# Designing an antibody against NifU

The target is the nitrogen fixation protein NifU from Mycoplasmatota, possibly a single domain of it. The binding site is a loop and the strands beside it.

Target sequence: MHFNPNQAREIIMKHYMQPNNRENLDPNQETKTYFSNTCSDKLDLQLYWDGEILKDAKFQGNGCAIFVASTDIFLSLIQNKTKTEITELAKLFNKFVNQEELSQTKINQLENLWVFYNVKTHLNRVACATLTSNTFINEK

Starting antibody Fv: VH: EVQLQQSGAELVKPGASVKLSCTASGFTYPIRFFHWVKQRPEQGLEWIGRINTGSGETKYDPKFQGKATITADTSSNSAYLQLSSLTSEDTAVYYCSRLPTRYSEDYWGQGTLVTVSA VL: DIQMTQSPSSLSASLGGKVTITCKASQDVNKFLAWYQHKPGKGPRLLIHYASSLAPGIPSRFSGSGSGRDYSFSISNLEPEDIATYYCLQYYLPATFGGGTKLEIK

The predicted pose of the binder on its target:
């Protein structure tokens, strides 16, 4: 994979400064709260399902730019996908950030999540990058 | 086809208590928040309180603390409103409701008339 | 607790006209504000939710706007069925109705 660090930084900063999915939480919608075990990130997540299809997702929380950007990008990616598809994307993203070898076809499925390619080797930020996607693994 | 079905009208004496029920049917998921609303002809609509059926946490308008107790039964997707120490001021129609979320419309029960008469 | 000040308390208007009702919250309610129509013998009917989103089946002559503490609701092209009392409801923390506005058509 050819990784462009300047383009990645630009996309991360866009989603950190102006996230599309960060909103005041709906008081009549269920909120699930998650904490990182290895950094101080806190995620408050609201999911809007139509059967097995995710129609929308909103979040709040506290954390670094990697946490906010990865959450916003992941939630945008999984819109209108089934629970199974979302779990598969979350597992694929784990492989990607741990720099396992993936086909270009698999990398393309991650869309803008490619910007987190170097989070393991730079600043040890895997936990920040995967907090939100990991909430969809082992979820019923 | 989804609806909130409330228990029938009540005629009760001052000083007594009454327990009203609200059952959600046709939903593919449990209702997380049931709200109760009081309606008197000349007084308008007053929010009484709500219950989070997942945690059991309740919240009440201060005017109804000590008057109202809200409980729920998640196995039957139902909520209950108990009114204690009834007075003539408690004569009203009581609604249960699921208030709107960002993407869902609301739902209201048909209302339950409580009449407090000596 | 959040207080809601609804104005006016009553209103008289002509068929085909336009009316506007306002609600002011004592603190920011973050657009978690709804508008209801209430007629005698019927339950409340949702018209607008999340400040400006039209409820399903509600004609577009009903509209809402606002943010923060200040919200407005309008009915254009008034029809006889619009005779009702109208309420705002903040449902941000935890919930409070406005005092209501009685609308009459002369």
């Amino acid at each position: 994979m050819h990784f462009n660090p300047n383009q990645a930084r630009e996309i991360i900063m866009k989603h950190y400064m102006q996230p599309n999915n960060r909103e005041n939480l709906d008081p009549n919608q269920e909120t699930k709260t998650y904490f990182s075990n290895t950094c101080s990130d806190k995620l408050d997540l609201q999911l809007y399902w139509d059967g097995e299809i995710l129609k929308d997702a909103k979040f709040q929380g506290n954390g670094c730019a990697i946490f906010v950007a990865s959450t916003d990008i992941f939630l945008s990616l999984i819109q209108n996908k089934t629970k199974t598809e979302i779990t598969e994307l979350a597992k694929l993203f784990n492989k990607f950030v741990n720099q396992e070898e993936l086909s270009q076809t698999k990398i393309n499925q991650l869309e803008n999540l490619w910007v987190f390619y170097n989070v393991k080797t730079h600043l040890n930020r895997v936990a920040c990058a995967t907090l939100t996607s990991n909430t969809f693994i082992n979820e019923k | 086809e989804v609806q909130l079905q409330q228990s029938g009208a009540e005629l009760v004496k001052p000083g007594a208590s009454v327990k009203l029920s609200c059952t959600a049917s046709g939903f593919t998921y449990p209702i997380r928040f049931f709200h109760w609303v009081k309606q008197r002809p000349e007084q308008g609509l007053e929010w009484i309180g709500r219950i989070n059926t997942g945690s059991g946490e309740t919240k009440y308008d201060p005017k109804f603390q000590g008057k109202a107790t809200i409980t729920a039964d998640t196995s039957s997707n139902s909520a209950y409103l108990q009114l204690s120490s009834l007075t003539s001021e408690d004569t009203a129609v009581y609604y249960c409701s699921r208030l709107p979320t960002r993407y869902s419309e609301d739902y209201w029960g048909q209302g339950t008339l409580v009449t407090v008469s000596a | 607790d959040i207080q809601m000040t609804q104005s006016p308390s009553s209103l008289s208007a002509s068929l085909g006209g336009k009316v506007t009702i306002t609600c002011k919250a004592s603190q920011d309610v973050n657009k978690f504000l709804a508008w209801y129509q209430h007629k005698p013998g019927k339950g409340p009917r949702l018209l607008i939710h999340y400040a400006s989103s039209l409820a399903p089946g509600i004609p577009s002559r009903f509209s809402g706007s606002g943010s923060g503490r200040d919200y407005s609701f309008s009915i254009s092209n008034l029809e006889p069925e619009d005779i009702a009392t109208y309420y705002c409801l903040q449902y941000y923390l935890p919930a409070t109705f406005g005092g209501g506005t009685k609308l009459e058509i002369k």

Antibody residues are marked heavy or light, and numbering is sequential along each chain. Initially, both chains meet the target loop from Asn24 to Glu30, while heavy CDR-H3 also reaches target Tyr48 and Asp56 on the strands. All structures and binding effects here are computed estimates that await experimental confirmation.

## Round 1

What do you predict heavy L99I and Y103W, both in CDR-H3, do to target engagement? Probably nothing: predicted binding is about the same.

Heavy Ile99 packs against target Asn28, which leucine only grazed. Heavy Trp103 keeps tyrosine's contacts and adds target Gln29, Gln46 and Lys58, but heavy Pro100 loses its backbone hydrogen bond to target Asn28. Gains and losses may cancel. The starting design remains the current lead.

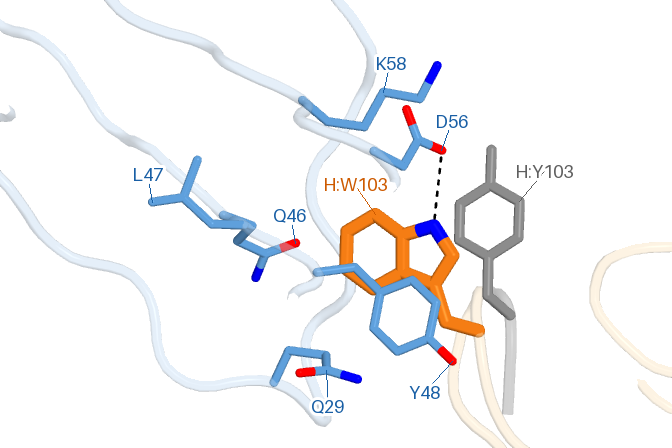
Heavy Y103W near target Tyr48, Asp56 and Lys58, with the old side chain gray, the new orange and target residues blue. These views use one predicted model apiece and draw its polar contacts as dashes; only those that persist from model to model count as bonds in the text.

## Round 2

If the current lead acquires heavy I31L, G54A and Y103F with light N30Y, which way does binding move? Downward, by prediction, so the changes are discarded.

No reliable pose emerges to explain why. Heavy Ile31 and Gly54 had no steady contacts, whereas heavy Tyr103 and light Asn30 hydrogen-bonded to target Asp56 and Asn24, respectively. Disturbing those bonds may contribute.

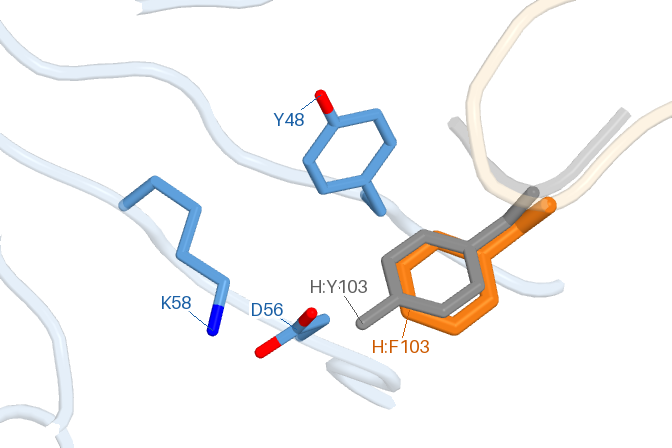
Heavy Y103F beside target Tyr48, Asp56 and Lys58.

## Round 3

How is binding affected by heavy R102K and light Y91W? Predicted binding improves greatly, making this the current lead.

Heavy Lys102 keeps arginine's salt bridge to target Glu23 and adds one to Asp56, though it loses a hydrogen bond to the target's Asn24 backbone and sits near like-charged Lys58. In CDR-L3, light Trp91 hydrogen-bonds to target Asp26 and rests against Asn28, where tyrosine only brushed the loop. The larger ring plausibly reaches better, but either change could drive the gain.

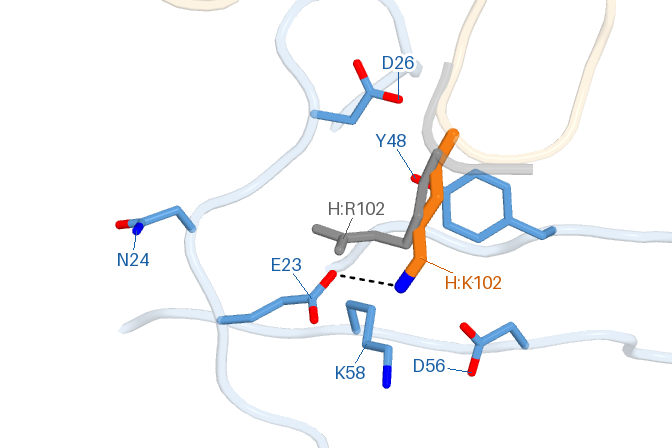
Heavy R102K among target Glu23, Asp26, Asp56 and Lys58.

## Round 4

Would dropping light N30H from the panel mean missing a better binder? No, it is predicted to bind about equally, and the current lead stays.

In CDR-L1, histidine touches and hydrogen-bonds to target Asn24 just as asparagine does, suggesting that either polar side chain serves.

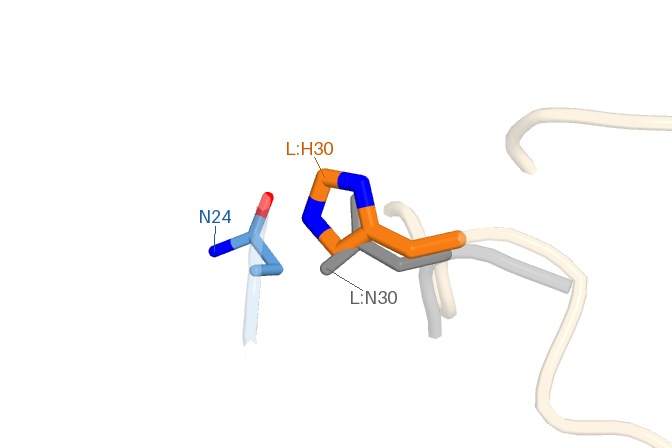
Light N30H beside target Asn24.

## Round 5

What happens to engagement with heavy Y29Q, R32N and T101V plus light Y92N? It is predicted to weaken, so none is kept.

In CDR-H1, heavy Asn32 loses arginine's salt bridge to target Glu30, and heavy Gln29 loses a faint touch on target Lys83. Light Asn92 largely releases target Pro27, while heavy Val101 adds packing against target Gln29. No single change can be blamed.

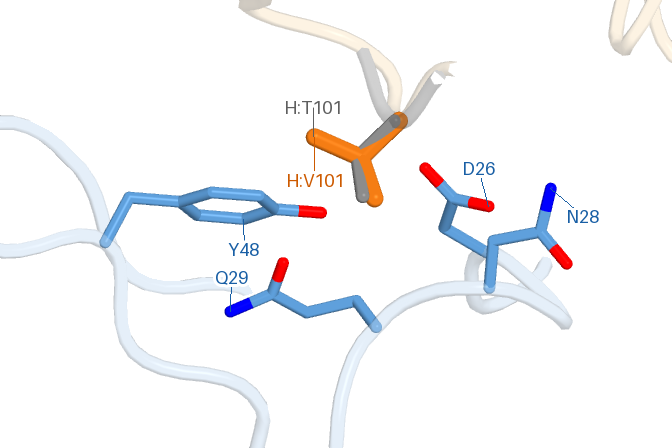
Heavy T101V near target Asn28 and Gln29.

## Round 6

Suppose the current lead takes heavy Y29I, R32K and F33A with light F32Y: where does binding go? Sharply downward in the prediction, and the set is rejected.

Heavy Lys32 forms no salt bridge with target Glu30, and heavy Ala33 scarcely reaches target Asn28. Light Tyr32 retains target Asp26 but loses Leu25 and Pro27. Hydrogen bonds to target Asn24 and Pro27 also disappear, suggesting a looser hold along the loop.

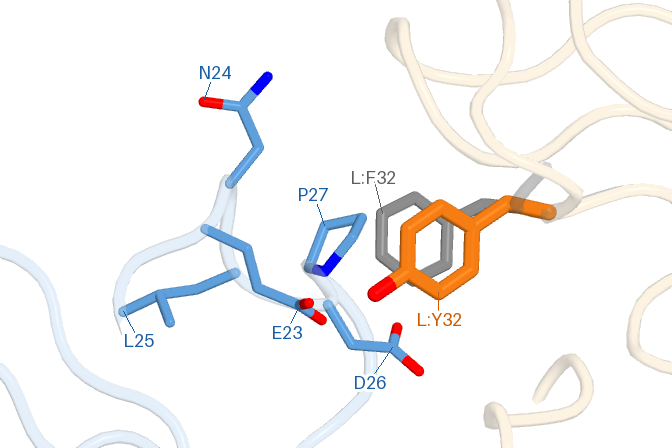
Light F32Y alongside target Leu25, Asp26 and Pro27.

## Round 7

What effect does light Y92G have on binding? A positive one, by prediction, and it joins the current lead.

Tyrosine at this CDR-L3 position lay against target Pro27, which glycine hardly meets, so contacts do not explain the gain. Glycine's flexibility might help neighboring residues settle.

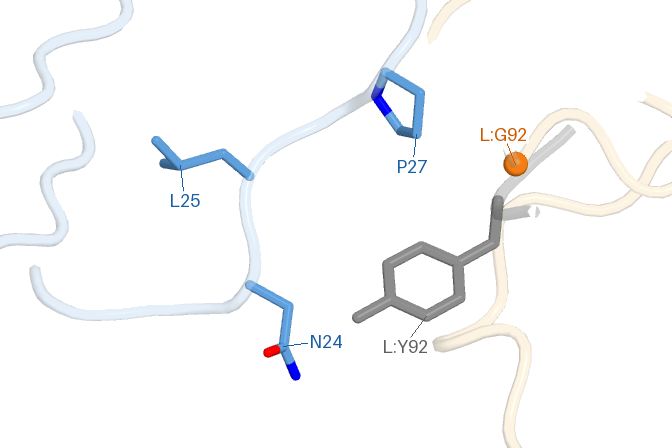
Light Y92G near target Asn24, Leu25 and Pro27.

## Round 8

Would skipping heavy K102Q mean overlooking a better binder? No, computed binding is about level, so lysine stays.

Glutamine gives up the salt bridge to target Glu23 but hydrogen-bonds to target Lys58. The backbone bond to target Asp26 persists, and positive charge appears dispensable here.

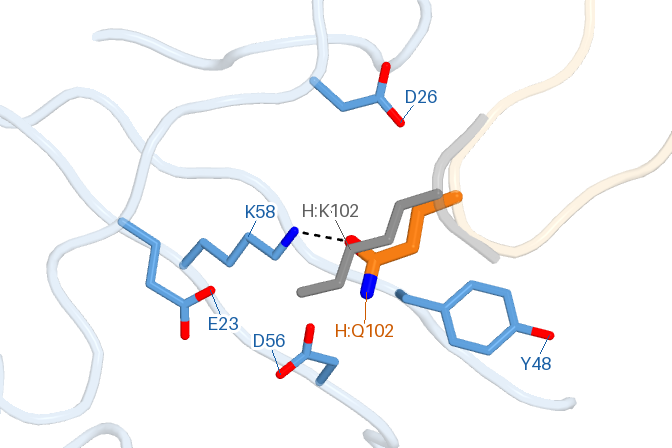
Heavy K102Q among target Glu23, Asp26 and Lys58.

## Round 9

How is engagement affected by heavy L99I, T101I and Y103G with light N30D? It is predicted to be far weaker, leaving the current lead unchanged.

The variant has no dependable pose, so explanations are tentative. Glycine removes the ring that lay against target Tyr48 and Asp56, while aspartate brings negative charge toward an already acidic target loop.

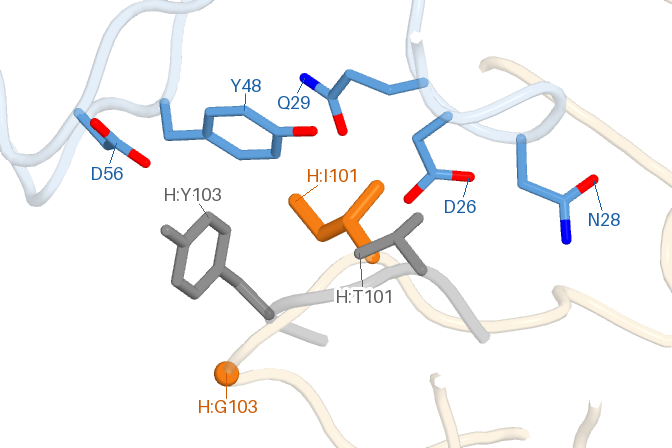
Heavy T101I and Y103G, overlaid on the earlier pose, near target Asn28, Tyr48 and Asp56.

## Round 10

With heavy R50S, P100N and K102G plus light N30R, which direction would binding move? Steeply downward, the prediction says, and none carries forward.

The new contacts are uncertain. Previously, heavy Arg50 in CDR-H2 hydrogen-bonded to the backbone of target Pro27, which serine may be too short to reach. Losing proline and introducing glycine could also loosen CDR-H3, whose backbone bonded to target Asp26 and Asn28.

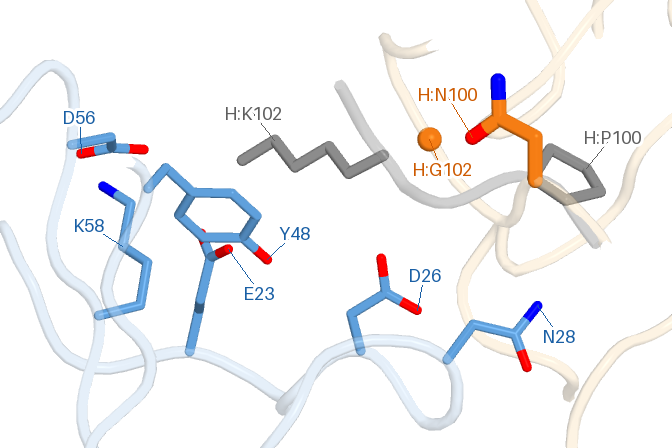
Heavy K102G and P100N, overlaid on the earlier pose, near target Glu23, Asp26 and Asn28.

## Round 11

How does binding respond to heavy R32I, K102Q and Y103H with light N30H? It is predicted to improve, and all four enter the current lead.

Heavy Ile32 surrenders the salt bridge to target Glu30, and heavy Gln102 again trades target Glu23 for Lys58. Both histidines preserve their predecessors' contacts, while heavy Phe33 gains packing against target Gln29. The source of the improvement is unclear, but neither salt bridge appears essential.

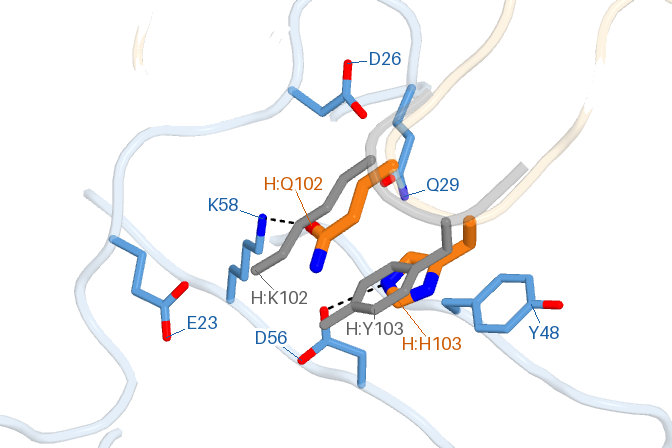
Heavy K102Q and Y103H among target Asp26, Tyr48, Asp56 and Lys58.

## Round 12

Would leaving out heavy F33P and light L93E cost us a better binder? No, predicted binding declines, so both are dropped.

Heavy Pro33 keeps target Asn28 but loses Gln29. Light Glu93 settles against target Pro27, and heavy His35 gains a hydrogen bond to target Asn28, yet heavy Arg50 and light Trp91 both let go of target Pro27. The lost contacts may matter more than the new ones.

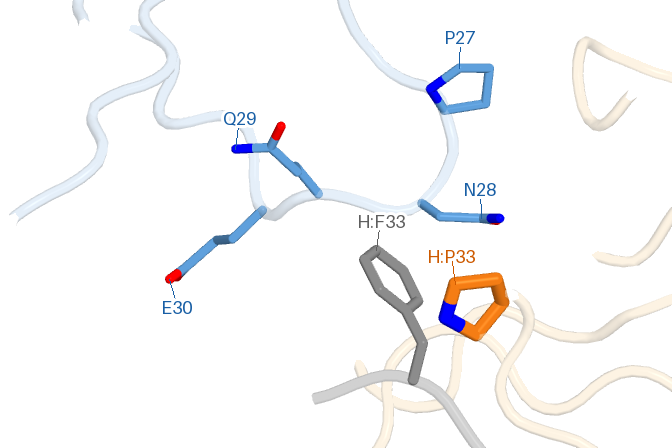
Heavy F33P beside target Pro27, Asn28 and Gln29.

## Round 13

What consequence do you expect for engagement from heavy P100Y and light F32T? Much weaker engagement is predicted, so the current lead stands.

The variant cannot be placed reliably. Light Phe32 spanned target Asn24 through Pro27, a surface threonine probably cannot cover. Replacing heavy Pro100 may also disturb its backbone bond to target Asn28.

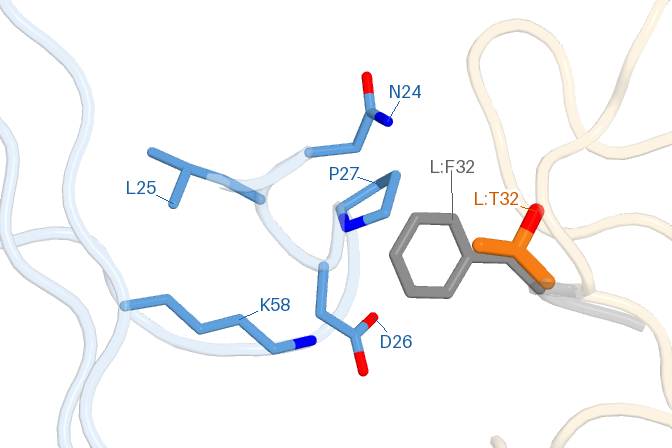
Light F32T, overlaid on the earlier pose, beside target Asn24 through Pro27.

## Round 14

If the current lead acquires light H30Q, W91R, G92R and L93Y, where does binding head? Far downward, by prediction, and the changes are set aside.

No trustworthy pose shows the cause. Light Trp91 covered target Asp26 through Asn28, and flexible arginine may replace that flat ring poorly despite the nearby negative charge. The other changes could contribute too.

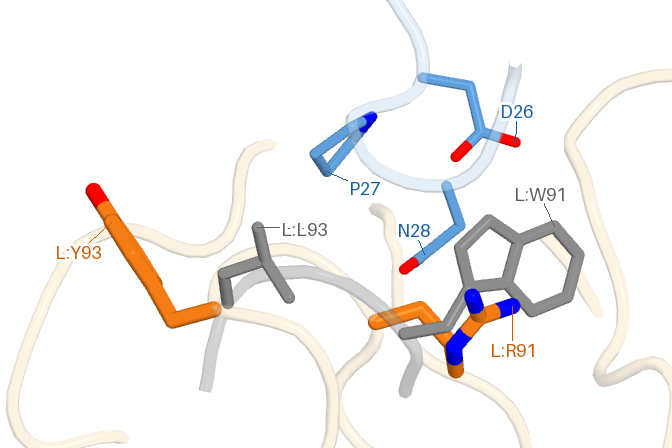
Light W91R and L93Y near target Asp26, Pro27 and Asn28.

## What this target wants

The best design comes from round 11 and is predicted to bind far better than the start. It carries heavy R32I, R102Q and Y103H with light N30H, Y91W and Y92G.

Final sequence: VH: EVQLQQSGAELVKPGASVKLSCTASGFTYPIIFFHWVKQRPEQGLEWIGRINTGSGETKYDPKFQGKATITADTSSNSAYLQLSSLTSEDTAVYYCSRLPTQHSEDYWGQGTLVTVSA VL: DIQMTQSPSSLSASLGGKVTITCKASQDVHKFLAWYQHKPGKGPRLLIHYASSLAPGIPSRFSGSGSGRDYSFSISNLEPEDIATYYCLQWGLPATFGGGTKLEIK

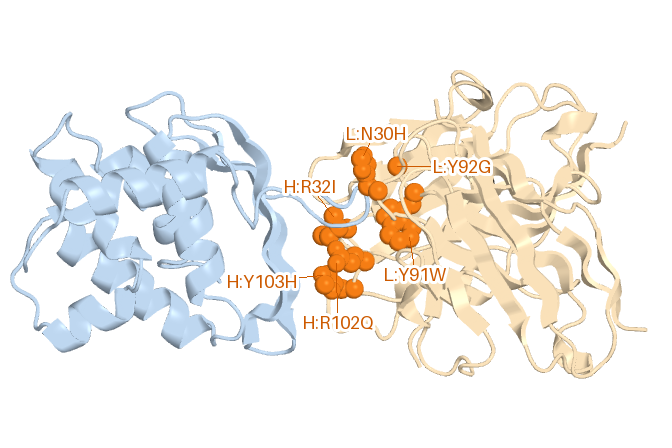
The final complex, with the target pale blue, the antibody pale orange and changed side chains as orange spheres.

The predictions favor aromatic rings around the target loop from Asn24 to Gln29: light Phe32, light Trp91 and heavy Phe33, assisted by heavy Thr101. Hydrogen bonds to that loop come from heavy Arg50, light Trp91, the backbone at heavy 100 and 102, and histidine or asparagine at light 30.

At the target strands, they favor a hydrogen-bonding ring at heavy 103, with lysine or glutamine at heavy 102. Glycine is preferred to tyrosine at light 92.

They disfavor sets of changes that strip away the central rings or replace heavy Arg50 or Pro100, although those effects are never isolated. Extra contacts and salt bridges alone do not ensure better predicted binding.